Biochemist: The target is the Clp protease adaptor ClpS from a Phycisphaerales bacterium: MPQDNESMPIDPPSFEESNETATATPELVEPIMDRLPPYAVLLHNDEVTDMLDVIETITDVTPLNRHRAVEVMLEAHMQGVSLVLTTHRELAELYMEQFESKGLTVTIEPAR

The starting nanobody, numbered sequentially, is: EVQLVESGGGLVQAGGSLRLSCVASGITLRYNLLAWYRQPPGNERDWVATILEDVSYYADSVKGRFTVSRDNAKNTLYLQMNSLEPEDTATYYCWDRKRKIWGQGTLVTVSS

Co-folded model of the target and the binder:
Amino acid sequence: MPQDNESMPIDPPSFEESNETATATPELVEPIMDRLPPYAVLLHNDEVTDMLDVIETITDVTPLNRHRAVEVMLEAHMQGVSLVLTTHRELAELYMEQFESKGLTVTIEPAR
Amino acid sequence: EVQLVESGGGLVQAGGSLRLSCVASGITLRYNLLAWYRQPPGNERDWVATILEDVSYYADSVKGRFTVSRDNAKNTLYLQMNSLEPEDTATYYCWDRKRKIWGQGTLVTVSS
């Protein structure tokens, strides 16, 4: 029997400890913001959309080549979810919107 | 009529190798997700390996020992099994996701 519902939960990365080593000179400098955290773009399994259409969407929306797109799609199919790529929040949000406009389910979450 | 027919099973000593074949008729295997599953005696069918185009994905228990491949000209899916262990004893099935069809299976017995 094929495994349609591979049970592979992926916990989002969470850091309870935000040890910001900030040394501030309060009068002279606006705070230098830490780099914004990267965001993971996660593709979820889709049993409705044809697999070849999913692969084509990945290559159309992202800079991934076809080999990587096949890997991502196959991992999502087999494990329920796959990391498409990691980028800064604004671009990750754009990817999520682009995937959703094509009928695919994508979520984003902080990486690390 | 769409059929998948496995062959190449047999009795082999631990540490040995076998290559299984799955010949498809009535369908073209190009661009289809194809998989190998196995059913050990008295157990449920377990996933072994999946291939789509040139990308393969393996169960942890067989990674590094088994290789799935496809010959589109012969419309045949292969499973090369190396370093066989008694725990690999099972009936092996090929599966085509697009048509959701199984072959009839080929028995592999690995003796100590």

How does it sit?

Structural biologist: Every structure and binding change here is computed, not measured. The binder rests mainly on helices. Its Leu33 and Arg97 meet target Met51 and His77, while CDR2 runs along the target from Arg66 to Gln79.

Biochemist: What does Leu33Val/Thr50Trp in the binder do to affinity?

Structural biologist: Reduces it sharply, by prediction. CDR1's Leu33 touches target Met51, Leu74 and His77, and CDR2's Thr50 touches Leu74 and Met78. The variant has no reliable pose; valine may fall short, or tryptophan may crowd the site.

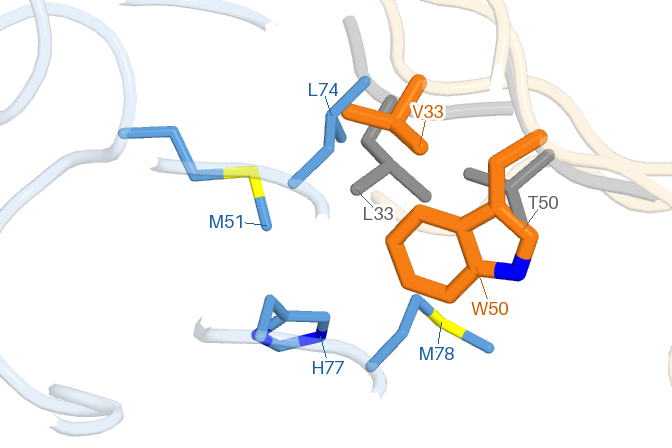
Thr50Trp/Leu33Val near target Met51, Leu74, His77 and Met78, with old side chains gray, new ones orange and target residues blue. Throughout, dashed lines are the polar contacts of just the one model drawn; the text follows the consensus of the predictions, so the two can differ.

Biochemist: After Tyr57Leu/Trp95Tyr, does it bind more or less avidly?

Structural biologist: Less avidly, the model suggests, and its placement is uncertain. Leucine cannot make Tyr57's hydrogen bond to target Gln79. CDR3's Trp95 has no lasting target contact, but could matter indirectly.

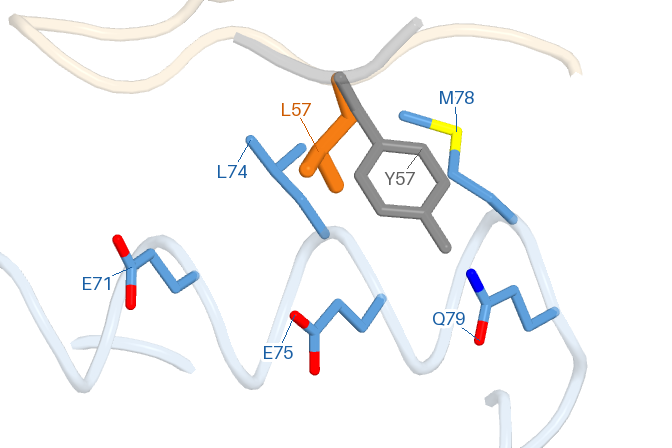
Tyr57Leu near target Met78 and Gln79.

Biochemist: Would Asn32His hurt how it sticks?

Structural biologist: No, it's predicted to help. Neither side chain at this CDR1 position steadily touches the target, so contacts don't explain the gain. This becomes the baseline.

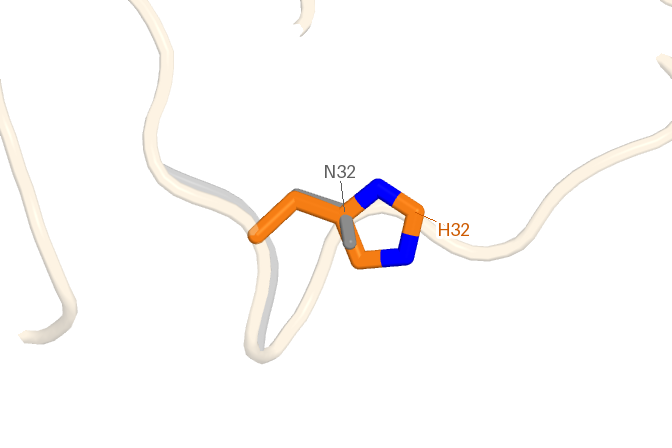
Asn32His, with no target residue close enough to draw.

Biochemist: With Arg97Gln/Arg99Tyr, is the complex more or less stable?

Structural biologist: Much less stable, as computed. In this baseline, CDR3's Arg97 forms a salt bridge with target Glu47 and touches Met51 and His77. Neutral glutamine keeps only Met51. Binder position 99 makes no steady contact either way.

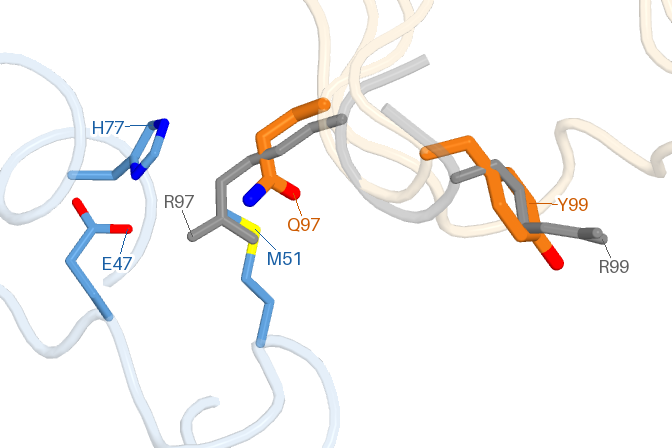
Arg97Gln/Arg99Tyr near target Glu47, Met51 and His77.

Biochemist: What does Arg97Gln/Arg99Asn do to affinity?

Structural biologist: Reduces it in the model, though less severely. Gln97 loses the same contacts, so the difference points to binder position 99, although asparagine has no steady partner either.

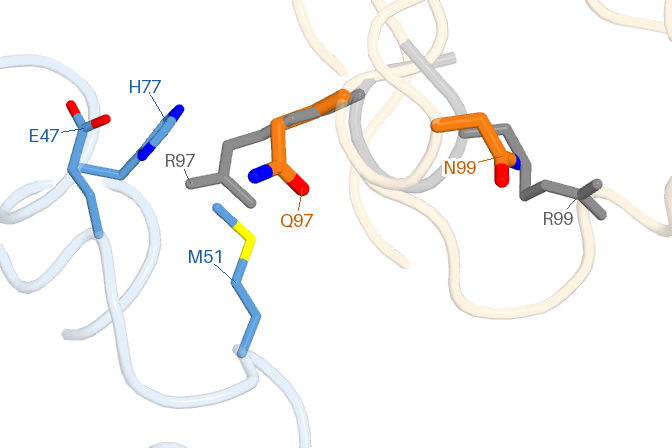
Arg97Gln/Arg99Asn near target Glu47, Met51 and His77.

Biochemist: After Leu52Arg/Arg97Tyr, is binding more or less avid?

Structural biologist: Far less avid, by prediction, with no dependable pose. The binder's Leu52 lies against target Val70 and Leu74, a greasy patch that probably resists charge. Tyrosine also gives up the salt bridge to target Glu47.

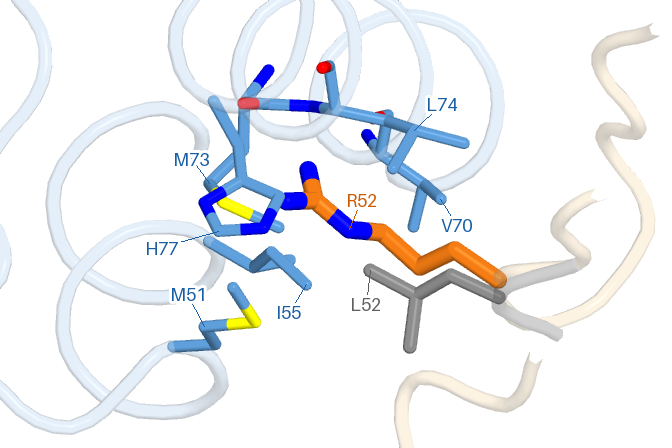
Leu52Arg, overlaid on the earlier pose, near target Val70 and Leu74.

Biochemist: Would Ser56Thr/Tyr57Arg hurt?

Structural biologist: No, it's expected to help, and it becomes the baseline. Binder Tyr57 touches target Leu74, Glu75 and Met78; arginine keeps Leu74 and Met78. Position 56 makes no steady contact, and the binder's Tyr31 and Thr50 lose theirs. Arginine's charge may suit nearby Glu75, but no salt bridge appears here, and neither swap is isolated.

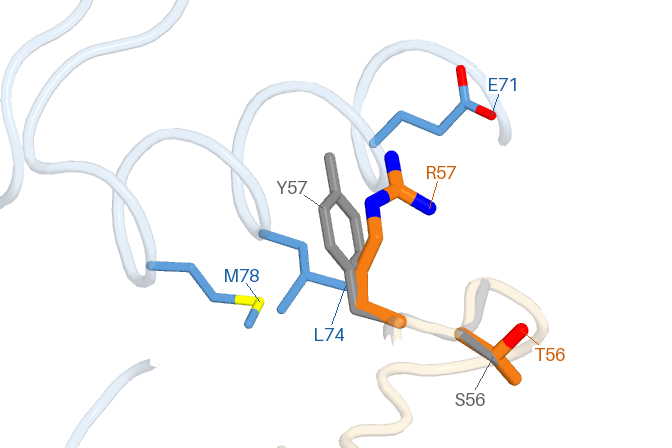
Tyr57Arg/Ser56Thr, the old binder overlaid on the new pose, near target Leu74 and Met78.

Biochemist: Would Val55Pro/Arg97Leu leave the complex more or less stable?

Structural biologist: Far less stable, the prediction says, without a trustworthy pose. Binder Val55 sits against target Val70, Glu71 and Leu74. Proline could distort CDR2 there, and leucine cannot pair with target Glu47.

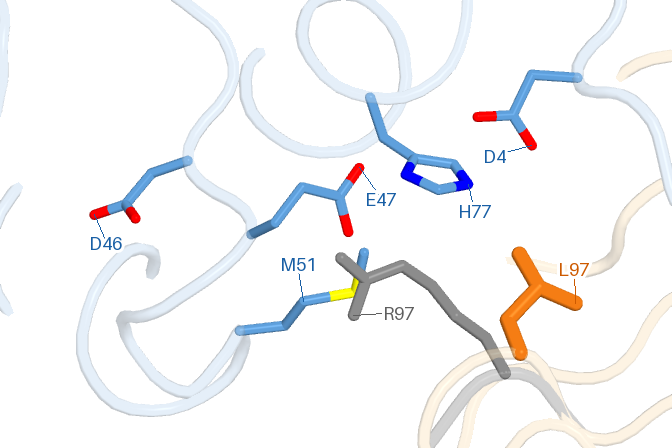
Arg97Leu, overlaid on the earlier pose, near target Glu47, Met51 and His77.

Biochemist: What does Glu53Gly/Arg97Lys do to affinity?

Structural biologist: Greatly reduces predicted affinity, leaving the pose unresolved. Glycine strips away Glu53's salt bridge to target Arg66 and its contact with Val70. Lysine preserves the charge at 97, but may not reproduce arginine's packing.

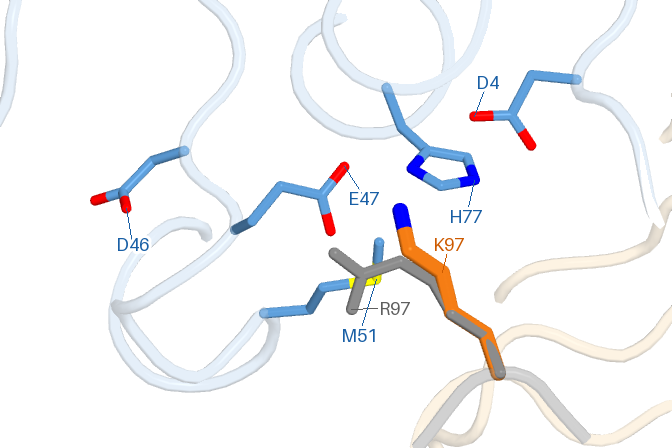
Arg97Lys, overlaid on the earlier pose, near target Glu47, Met51 and His77.

Biochemist: After Glu53Asp alone, does it bind more or less avidly?

Structural biologist: Much less avidly, as modelled. Aspartate still reaches target Arg66 and Val70, but the binder shifts, and its Leu52 and Val55 both lose target Leu74. My inference is that the shorter side chain holds its salt bridge at the expense of neighboring packing.

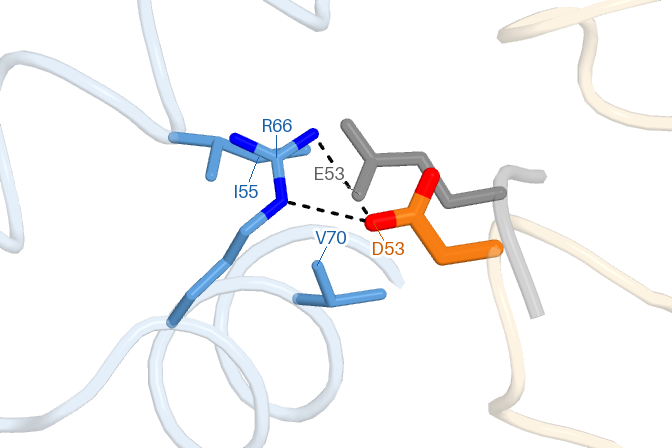
Glu53Asp near target Arg66 and Val70.

Biochemist: Would Leu33Val/Tyr58Phe hurt?

Structural biologist: Yes, it's predicted to hurt badly. Shorter Val33 keeps target Met51 but loses Leu74 and His77, while position 58 has no steady contact. As the binder moves, its Arg57 gains a salt bridge to target Glu75 and its Lys98 loses one to Asp50. Leucine's reach seems important.

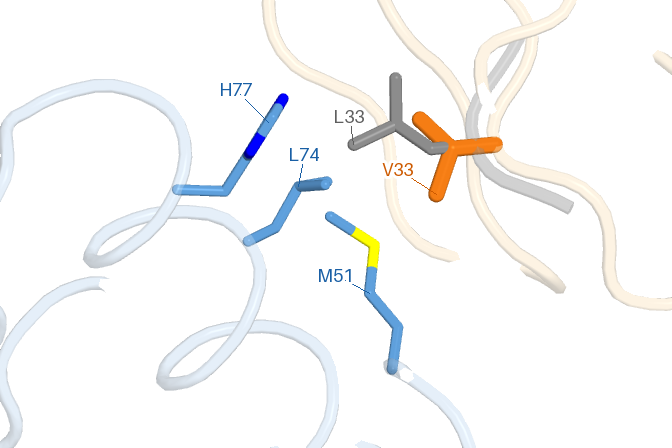
Leu33Val near target Met51, Leu74 and His77.

Biochemist: With Leu29Ile/Arg97Gln, is the complex more or less stable?

Structural biologist: More stable, by computation, making it the baseline. Gln97 again keeps only target Met51, and CDR1's position 29 makes no steady contact. But the pose shifts: binder Tyr31 regains the target's Leu52, and Arg57 pairs with target Glu75. Since Arg97Gln also appears in weaker variants, its effect probably depends on the surrounding sequence.

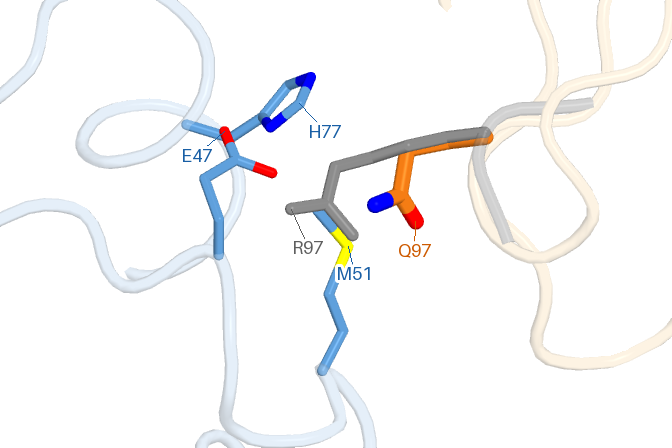
Arg97Gln, the old binder overlaid on the new pose, near target Glu47, Met51 and His77.

Biochemist: What does Leu52Met/Val55Ile do to affinity?

Structural biologist: Reduces it, in the model. Binder Leu52 touches target Val70, Met73 and Leu74; methionine adds Met51 and Ile55 but loses Leu74. The binder's new Ile55 adds target His67, and the pose moves. Extra contacts need not mean a better fit.

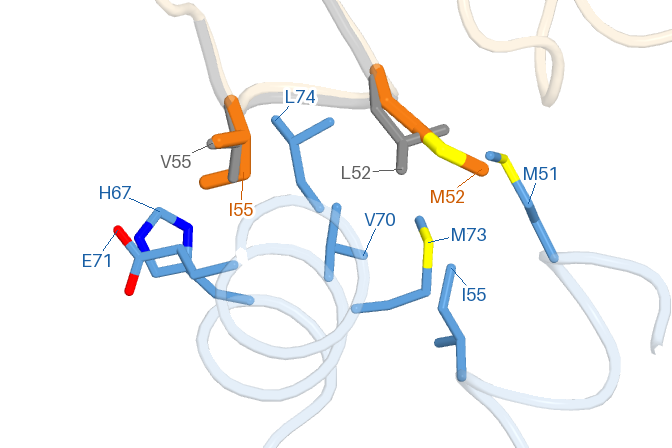
Leu52Met/Val55Ile, the old binder overlaid on the new pose, near target Val70, Met73 and Leu74.

Biochemist: After Asp54Thr/Val55Leu, is binding more or less avid?

Structural biologist: Far less avid, by prediction, and no convincing pose emerges. Binder Asp54 hydrogen-bonds to target His67, which threonine may not reach. Leucine may also be too bulky for Val55's place.

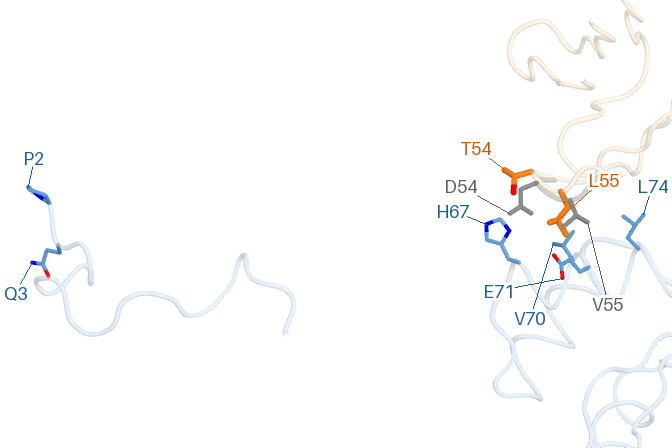
Val55Leu/Asp54Thr near target His67, Val70, Glu71 and Leu74.

Biochemist: Would Leu33Ala/Asp54Ile hurt?

Structural biologist: Yes, it's expected to hurt greatly. Alanine, like valine, keeps only target Met51. Isoleucine touches target His67, but its side chain cannot hydrogen-bond. The binder shifts, its Leu52 leaving target Met73 and its Glu53 leaving Val70.

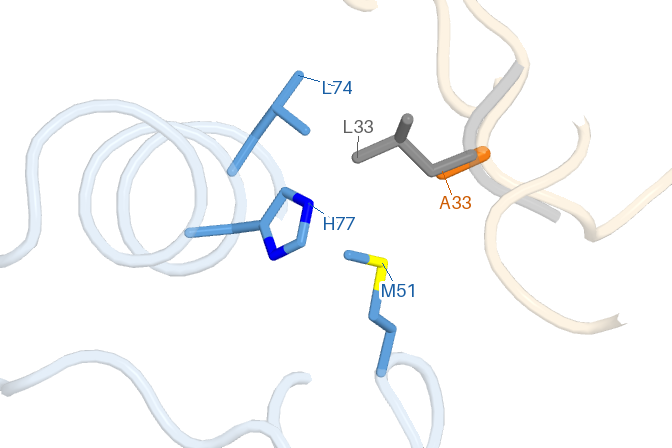
Leu33Ala near target Met51, Leu74 and His77.

Biochemist: Would Leu52Asp/Asp54Glu make the complex more or less stable?

Structural biologist: Much less stable, as computed, with no settled pose. Aspartate would put charge against target Val70, Met73 and Leu74, which is probably costly. The longer glutamate may also misalign the bond to His67.

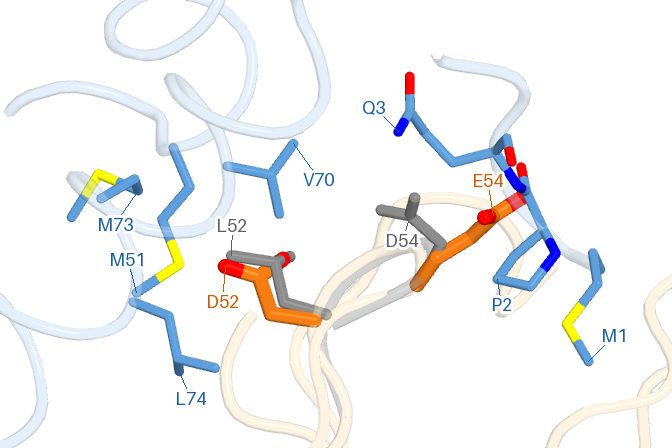
Leu52Asp/Asp54Glu, overlaid on the earlier pose, near target Val70, Met73 and Leu74.

Biochemist: What does Glu53Arg/Asp54Asn do to affinity?

Structural biologist: Reduces it steeply, the model says, and the placement is unreliable. Arginine would face target Arg66 with like charge, plausibly turning attraction into repulsion. Asparagine removes the acid beside target His67.

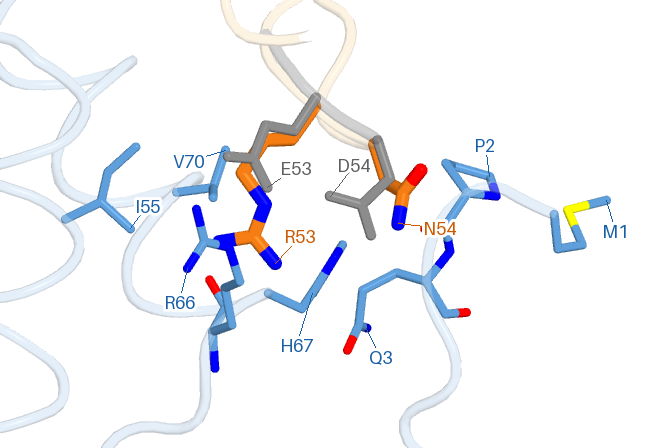
Glu53Arg/Asp54Asn, overlaid on the earlier pose, near target Arg66 and His67.

Biochemist: After Thr28Gly/Gln97Tyr, does it bind more or less avidly?

Structural biologist: Far less avidly, by prediction. Tyrosine touches target His77 instead of Met51, and position 28 has no steady contact. The pose shifts, taking binder Leu52 off target Met73 and Leu74, and Glu53 off Val70. The ring may lever CDR2 away, though glycine could also loosen CDR1.

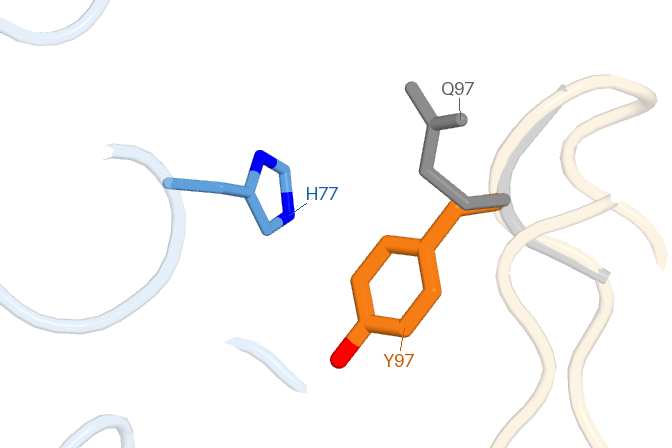
Gln97Tyr, the old binder overlaid on the new pose, near target His77.

Biochemist: Would Asp54Ile/Lys98Ser hurt?

Structural biologist: Yes, it's predicted to hurt considerably. Isoleucine again trades the hydrogen bond to target His67 for simple contact, and serine loses Lys98's salt bridge to target Asp50. The binder moves, also separating its Leu52 from target Met73 and its Arg57 from Glu75.

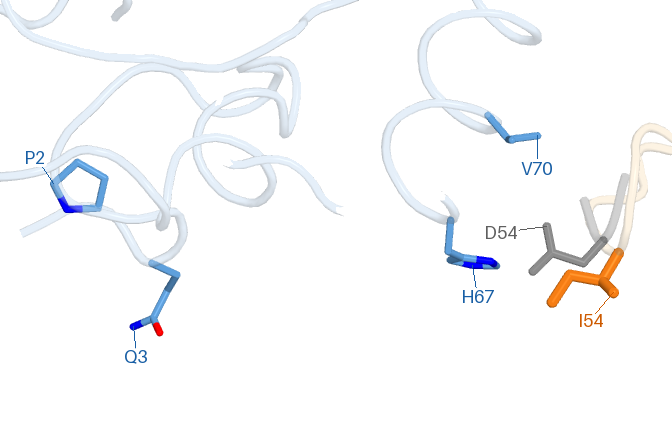
Asp54Ile near target His67 and Val70.

Biochemist: Which design comes out best?

Structural biologist: The one carrying Leu29Ile/Asn32His/Ser56Thr/Tyr57Arg/Arg97Gln. It is predicted to bind far better than the start, with a confidently modelled interface.

Its sequence is: EVQLVESGGGLVQAGGSLRLSCVASGITIRYHLLAWYRQPPGNERDWVATILEDVTRYADSVKGRFTVSRDNAKNTLYLQMNSLEPEDTATYYCWDQKRKIWGQGTLVTVSS

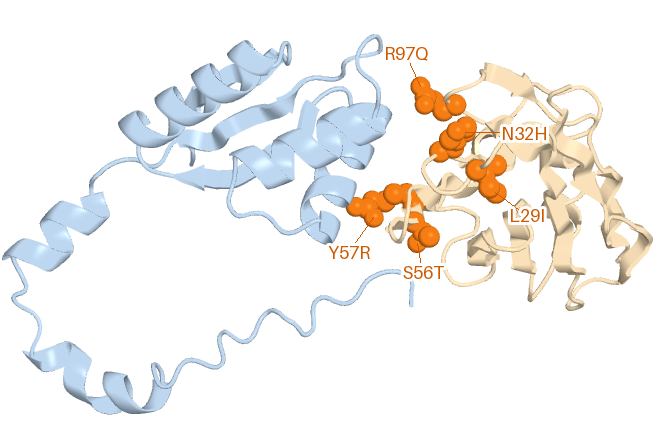
The final complex, target pale blue and binder pale orange, with side chains that differ from the start as orange spheres.

Biochemist: So what does this target want from a binder?

Structural biologist: The predictions favor a closely fitted hydrophobic center: binder Leu33, Leu52 and Val55 over the target surface formed by Met51, Val70, Met73 and Leu74. Binder Tyr31 and framework Trp47 flank it, on target Leu52 and Met78.

Around that, they favor matched polar partners: binder Glu53 with target Arg66, Asp54 with His67, Arg57 with Glu75, and Lys98 with Asp50. Binder position 97 can hold arginine or, in the right context, glutamine, both touching target Met51.

They disfavor shortening binder residue 33 or 53, putting charge at 52, enlarging 55, replacing Asp54, or placing tyrosine at 97. Most of those warnings rest on paired swaps, so individual blame is uncertain. Glu53Asp stands alone, and suggests that even the matching charge needs the proper reach.